# Side-chain choices in a minibinder against a nucleotidyl transferase domain protein

This site asks a binder to cover exposed aromatic and aliphatic side chains while also accommodating the carboxylates beside them and the polar backbone of a neighboring strand. Burying nonpolar surface generally pays, but taking water away from a polar group costs energy unless the binder supplies a new partner. The target is a polymerase nucleotidyl transferase domain-containing protein from Bacteroidota, and the binder is a helical minibinder of 78 residues.

Target sequence: MKSIALFGSAAKGTVNTKSDFDLLVEFSSELEVLDYANNYFSLLDALEKILERKVDLVSVKSLKNPVLLEEINKYKVNLYAA

Starting binder: SRRVRRAVRRFRRMSSRTRRAIRMIARQVRRRRGSGPRTVRQAILILIQIFEEAGGDAEELAEILEDEEAFDEFADEL

A model of the two together, with the target as the first chain:
Amino acid sequence: MKSIALFGSAAKGTVNTKSDFDLLVEFSSELEVLDYANNYFSLLDALEKILERKVDLVSVKSLKNPVLLEEINKYKVNLYAA
Amino acid sequence: SRRVRRAVRRFRRMSSRTRRAIRMIARQVRRRRGSGPRTVRQAILILIQIFEEAGGDAEELAEILEDEEAFDEFADEL
Repeated sequence: MKSIALFGSAAKGTVNTKSDFDLLVEFSSELEVLDYANNYFSLLDALEKILERKVDLVSVKSLKNPVLLEEINKYKVNLYAA
Repeated sequence: SRRVRRAVRRFRRMSSRTRRAIRMIARQVRRRRGSGPRTVRQAILILIQIFEEAGGDAEELAEILEDEEAFDEFADEL
């Protein structure tokens, strides 16, 4: 895992107790699909246990909209970077 | 349905590692209906890619995943 960051309403301080947390993750671009899947869902499960709520986990690999990515990068809160 | 049965037959011929991944992802998709739409979309795309790379029919699975009732039938057989 290269990085993980908080974005969306939680990063802007507008989260409530029922809101999903929006997290952006970047994995190595060279992962095979089974390894990518295992990493993604293991991380998702761990995050939901720690945060005790649903998480909307978005992979950087899946982001195609540069305007959305720019907005996320502007407000994101980095939690980890390798 | 005939489409679901064919997809299940293809699933059962896959490796143990692949079958485990498909079961886990299908469970995640089903559990998360109605919340985390980006996560559900990601799970669906990963599921289709794994199925296709393991010799399954990606278009067939995509059609199953678009039909909630068909997907429930498919997931129940995993």

Every structure here, and every gain, loss or tie, is a computational estimate rather than a measurement. Each candidate is built on and compared with the reference, meaning the best design so far.

## 1. R17F

Under R17F, the interface is predicted to become weaker. In the starting design, R17 on binder helix 2 packs against target L34 and forms a salt bridge with target D35. Phenylalanine could plausibly cover the leucine but cannot pair with the aspartate. That explanation is an inference, because the variant cannot be placed reliably on the target. The starting design remains the reference.

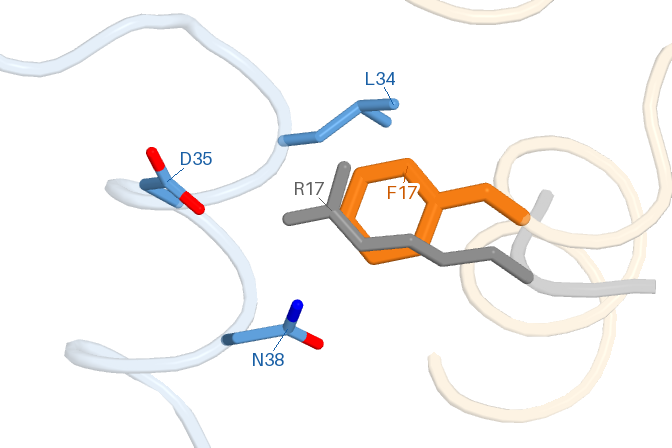
R17F near target L34, D35 and N38, with the old side chain in gray, the new one in orange and target residues in blue. These views use one predicted model apiece and draw its polar contacts as dashes; some don't hold up in repeat predictions, and the text doesn't count them.

## 2. R31K and E53Q

The R31K/E53Q variant is about the same as the reference in predicted binding. On binder helix 2, R31 forms a salt bridge with target D45, which the shorter lysine only grazes. On helix 3, position 53 rests against target V33 as either glutamate or glutamine, so that contact seems not to need a charge. Neither edit is kept.

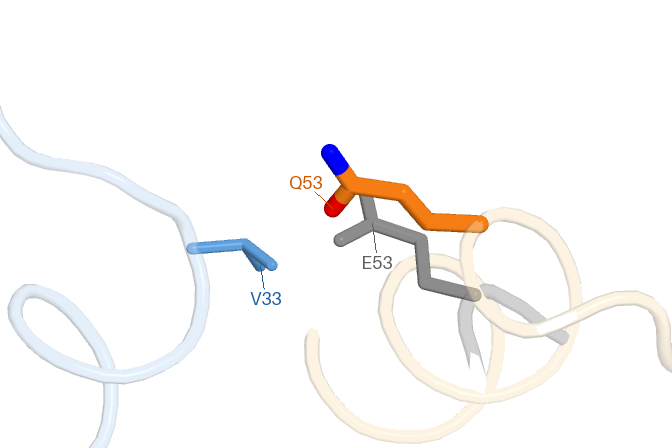
E53Q beside target V33.

## 3. Q42H

Relative to the reference, Q42H is predicted to favor complex formation. Q42, on binder helix 3, lies against target Y40. Histidine keeps that contact, adds packing with target Y36, S59 and S62, and hydrogen bonds to the same Y36.

A flat ring with polar nitrogens suits a patch of tyrosines and serines. This probably outweighs the contacts lost elsewhere, between binder I46 and target Y40 and between binder E53 and target V33. Q42H is carried forward.

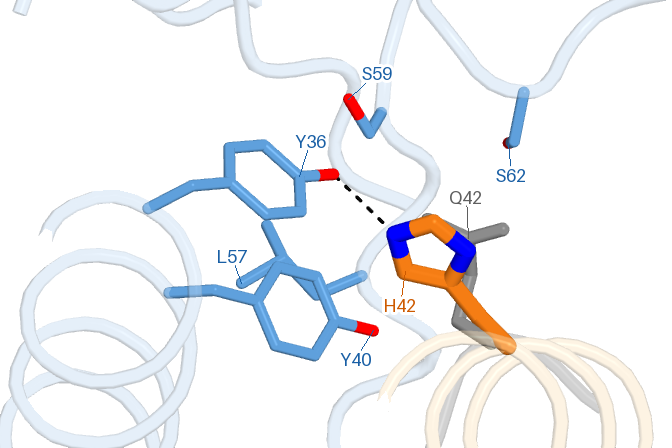
Q42H among target Y36, Y40, L57, S59 and S62.

## 4. G36N

In comparison to the reference, the binder carrying G36N shows a gain in computed affinity. This position is in the loop between binder helices 2 and 3. Glycine brushes target D20 and D56, while asparagine makes equally faint contact with target K54 and V55. Meanwhile, binder S35 loses its packing against target K54, and binder T39 stops hydrogen bonding to target D56.

These contacts do not explain the gain, although replacing a flexible glycine might help organize the loop. G36N joins the reference.

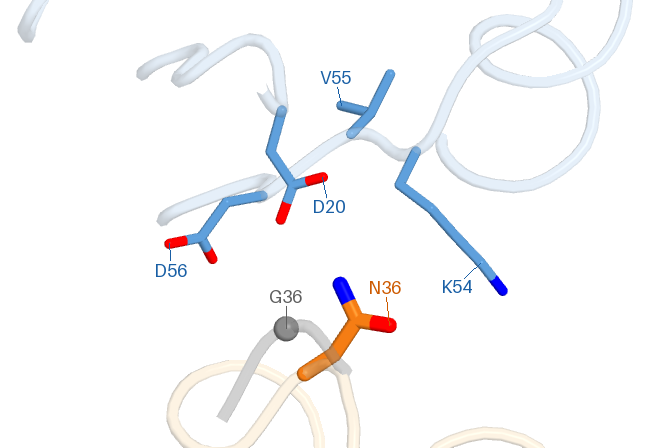
G36N with target D20, K54, V55 and D56.

## 5. M24L

The predicted outcome of M24L is a less stable complex. M24, on binder helix 2, sits against the ring of target F41, whereas leucine only skims target F41 and N38. Both side chains are hydrophobic, so the likely issue is shape: leucine is shorter and branched, and may lack the reach. Methionine stays.

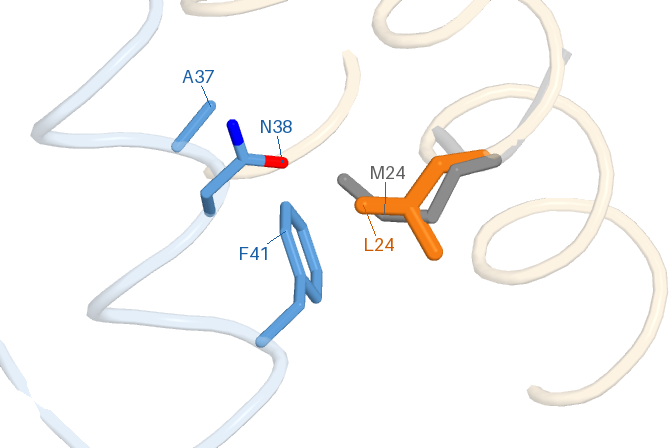
M24L near target A37, N38 and F41.

## 6. R10K

Under R10K, the interface is expected to become neither stronger nor weaker. Position 10 is on binder helix 1, and neither side chain makes lasting contact with the target. A tie is reasonable for an edit that preserves charge away from the interface. The reference is unchanged.

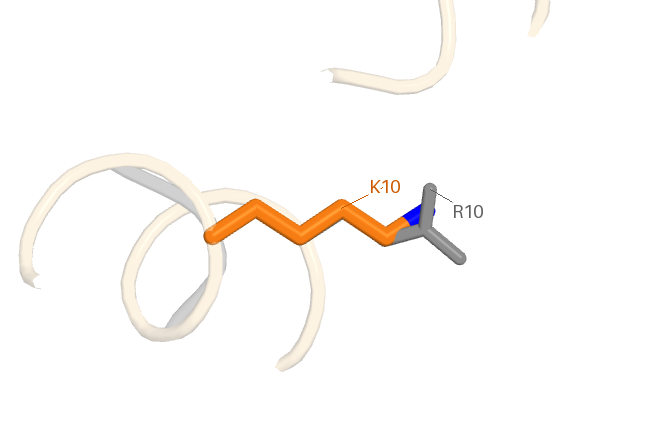
R10K, with no target residue close enough to be drawn.

## 7. A21E and Q28M

The A21E/Q28M variant is predicted to be a weaker binder than the reference. Both edits are on binder helix 2. Where alanine hardly reaches target L34, glutamate packs against target L34 and N38. Methionine keeps the contact that Q28 makes with target F41 but gives up its hydrogen bond to target D45.

Binder R31 and R32 also lose their salt bridges to that aspartate, although binder R38 gains one with target D22 and binder T39 hydrogen bonds to target D56. Leaving target D45 short of partners could be the cost, as could adding negative charge near an acidic surface. The effects cannot be separated, and both edits are dropped.

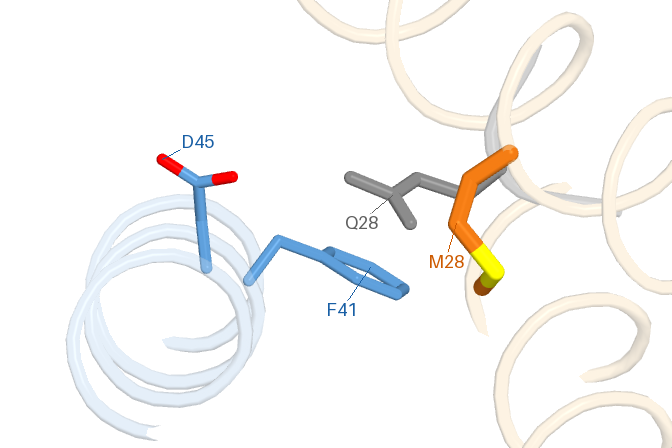
Q28M beside target F41 and D45.

## 8. R38N and H42M

Relative to the reference, R38N with H42M seems to disfavor complex formation in the model. On binder helix 3, asparagine replaces the salt bridge between R38 and target D56 with a hydrogen bond. Methionine packs against target Y40, S59 and S62 but lacks histidine's packing and hydrogen bond with target Y36.

Elsewhere, binder S35 and T39 regain their contacts with target K54 and D56, while binder Q28 loses its hydrogen bond to target D45. Given candidate 3, removing the histidine is a plausible cause, but it is not isolated here. Neither edit is kept.

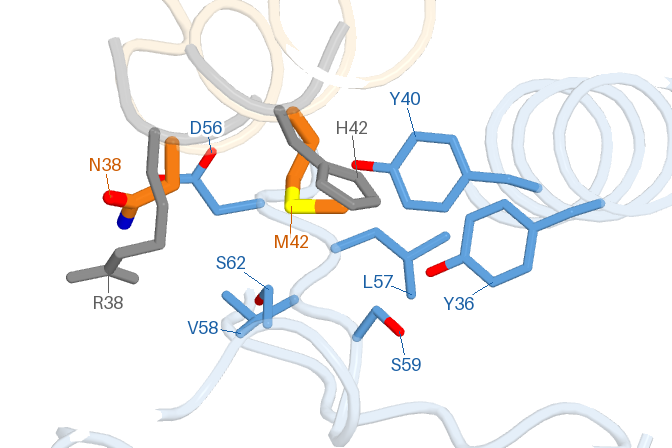
H42M and R38N with target Y36, Y40, D56, L57, V58, S59 and S62.

## 9. A43G

The computed outcome of A43G is an essentially unchanged complex. The methyl group of A43, on binder helix 3, rests on target F41, and glycine leaves little of that contact. New packing of binder M24 with target N38 and binder I25 with target A37 may compensate. The reference keeps alanine.

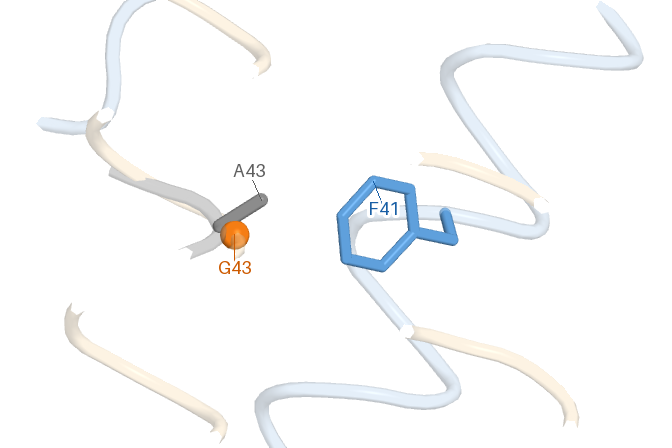
A43G next to target F41.

## 10. Q49F

In comparison to the reference, the binder carrying Q49F shows a large loss of predicted affinity. Q49, on binder helix 3, packs against target V33. Phenylalanine might look like a natural partner for valine, but the variant has no dependable bound arrangement from which to read contacts. The rigid ring may simply not fit. Glutamine stays.

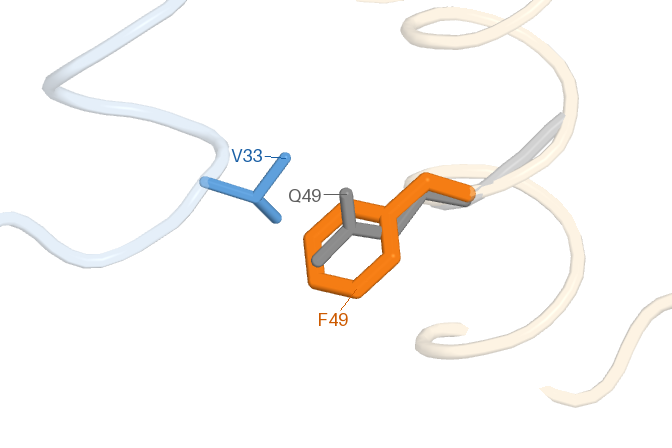
Q49F near target V33, with the variant laid onto the earlier design's pose.

## 11. R17Y and S35E

Under R17Y and S35E, the interface is predicted to become much weaker. Tyrosine packs against target L34 and hydrogen bonds to its backbone, but the salt bridge to target D35 disappears. In the binder loop, glutamate turns a marginal contact with target K54 into a salt bridge.

Attractive new contacts therefore do not guarantee a better design. Losing the pairing with target D35 would fit candidate 1, though S35E may contribute too. Both edits are discarded.

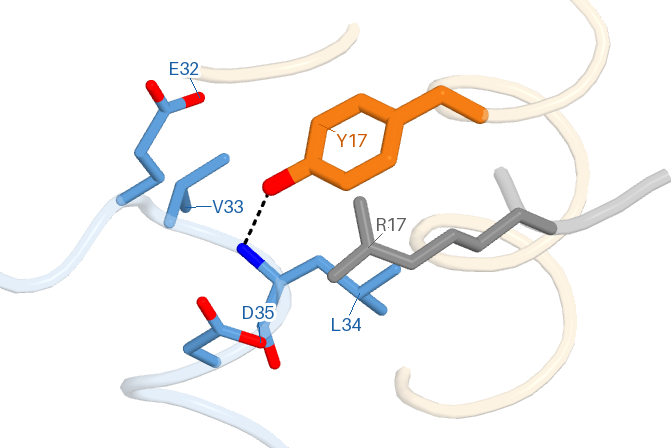
R17Y with target E32, V33, L34 and D35.

## 12. N36Q

The N36Q variant is essentially no different from the reference in modelled binding. Binder N36 only brushes target K54 and V55. The longer glutamine packs against that lysine and hydrogen bonds to target E48 and the backbone of target V55. These additions may just repay the cost of desolvating and ordering a flexible side chain. Asparagine is retained.

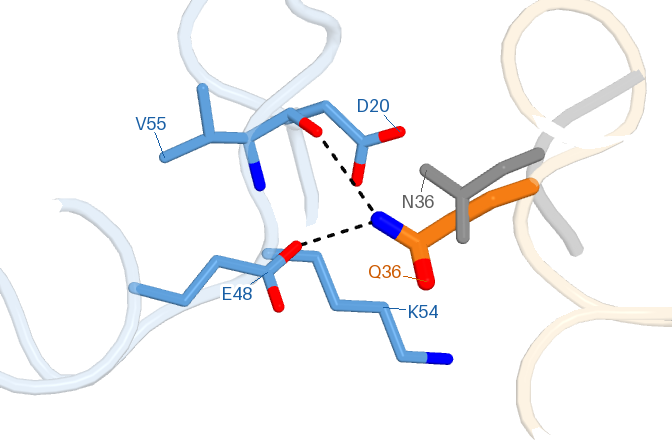
N36Q among target D20, E48, K54 and V55.

## 13. R38Y and A43G

Relative to the reference, R38Y with A43G is predicted to favor complex formation. Binder R38 packs and pairs with target D56. Tyrosine instead lies against target L57, V58 and S62, hydrogen bonding to that serine and to the backbone of target S59. Glycine again loosens the contact with target F41, while binder I25 gains packing with target A37.

Because A43G alone is neutral on this same reference, tyrosine is the likelier source of the gain, although it might depend on the glycine. Its ring can cover nonpolar surface while its hydroxyl satisfies nearby polar groups. Both edits are carried forward.

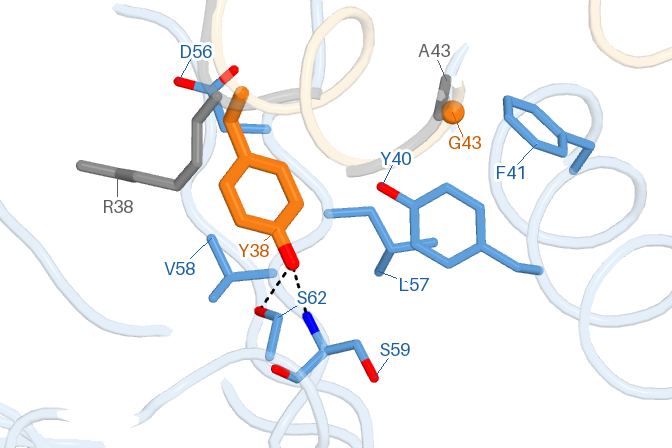
R38Y and A43G with target Y40, F41, D56, L57, V58, S59 and S62.

## 14. R17L

In comparison to the reference, the binder carrying R17L shows a large drop in computed affinity. Leucine could in principle pack against target L34 as arginine does, but it offers target D35 nothing. The variant's placement is too uncertain to confirm this, though the result again suggests that the charge matters. Arginine stays.

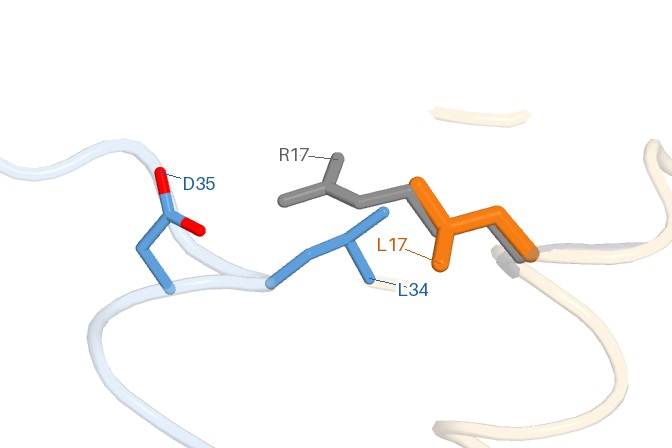
R17L near target L34 and D35, with the variant laid onto the earlier design's pose.

## 15. Q49L

The predicted outcome of Q49L is a destabilized complex. Leucine makes only glancing contact with target V33, where glutamine packs against it. Together with Q49F, this suggests that the position prefers a slender side chain with a polar tip over a more hydrophobic one. The edit is not kept.

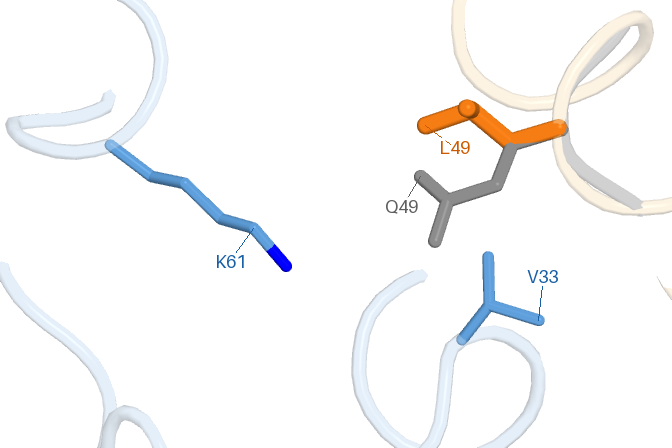
Q49L with target V33 and K61.

## 16. R17W and I50M

Under R17W and I50M, the interface is expected to become weaker. Tryptophan scarcely contacts target L34 and cannot form the salt bridge to target D35. On binder helix 3, methionine covers target V33 and L34 just as isoleucine does. The contacts point toward position 17, but I50M is not tested alone. The reference stands.

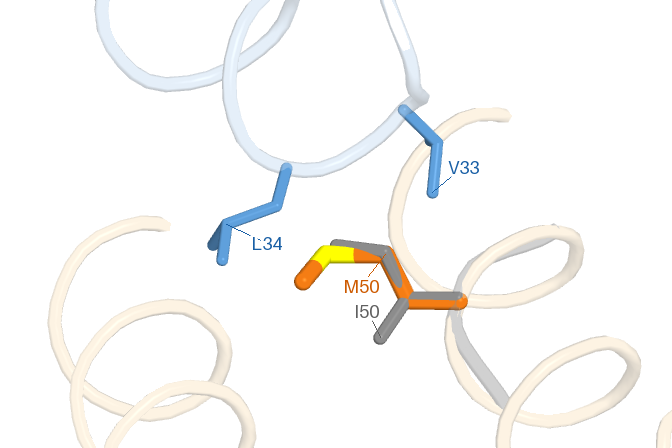
I50M beside target V33 and L34.

## 17. M24W

The M24W variant is about equal to the reference in predicted binding. Tryptophan packs against target N38 and F41, as methionine does. Binder T39 gains contact with target L44, while binder Q28 loses its hydrogen bond to target D45. Read alongside M24L, this suggests that reaching target F41 matters and extra bulk adds little. Methionine is retained.

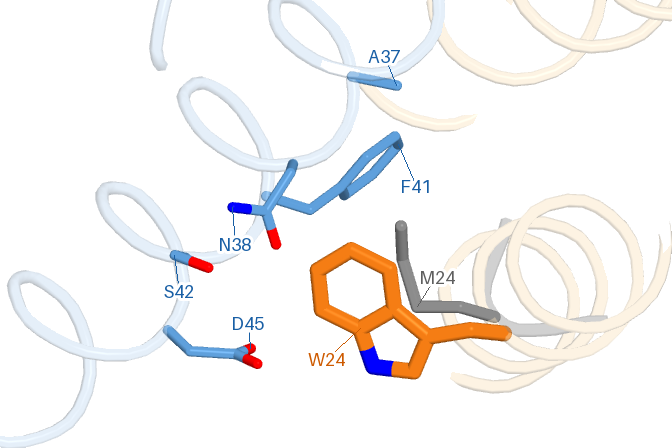
M24W with target A37, N38, F41, S42 and D45.

## What this target wants from a binder

The best design is candidate 13, which carries G36N, R38Y, Q42H and A43G. It is predicted to bind far better than the starting design, and its interface is modelled with confidence.

Final binder: SRRVRRAVRRFRRMSSRTRRAIRMIARQVRRRRGSNPYTVRHGILILIQIFEEAGGDAEELAEILEDEEAFDEFADEL

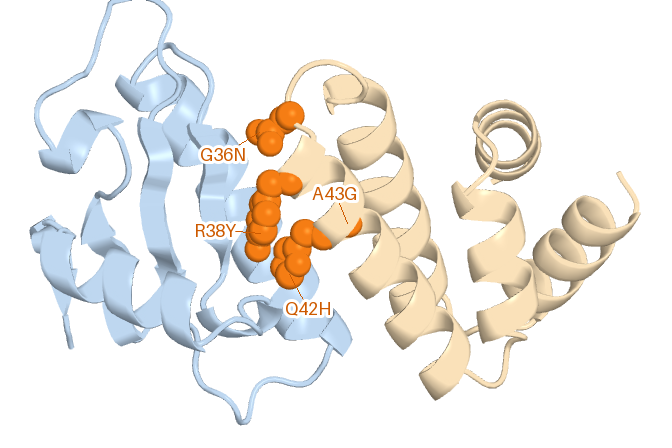
The final complex, with the target in pale blue, the binder in pale orange and side chains that differ from the start as orange spheres.

On binder helix 2, the predictions favor nonpolar packing flanked by positive charge. Binder M24, I25 and Q28 cover target F41, with a long side chain preferred at 24. Binder Q28, R31 and R32 supply partners for target D45, and R32 also pairs with target E48. Arginine is favored at binder position 17, where it serves both target L34 and D35.

On helix 3, they favor rings that can hydrogen bond: binder Y38 against target L57, V58, S59 and S62, and binder H42 against target Y36 and Y40. Binder I46 adds packing with target Y36, while binder Q49, I50 and E53 gather around target V33. In the binder loop, asparagine is preferred to glycine at 36, and glutamine does about as well.

The predictions argue against aromatic or aliphatic replacements at binder position 17, leucine at 24, and leucine or phenylalanine at 49. More tentatively, they also discourage removing binder H42 or leaving target D45 without its polar partners.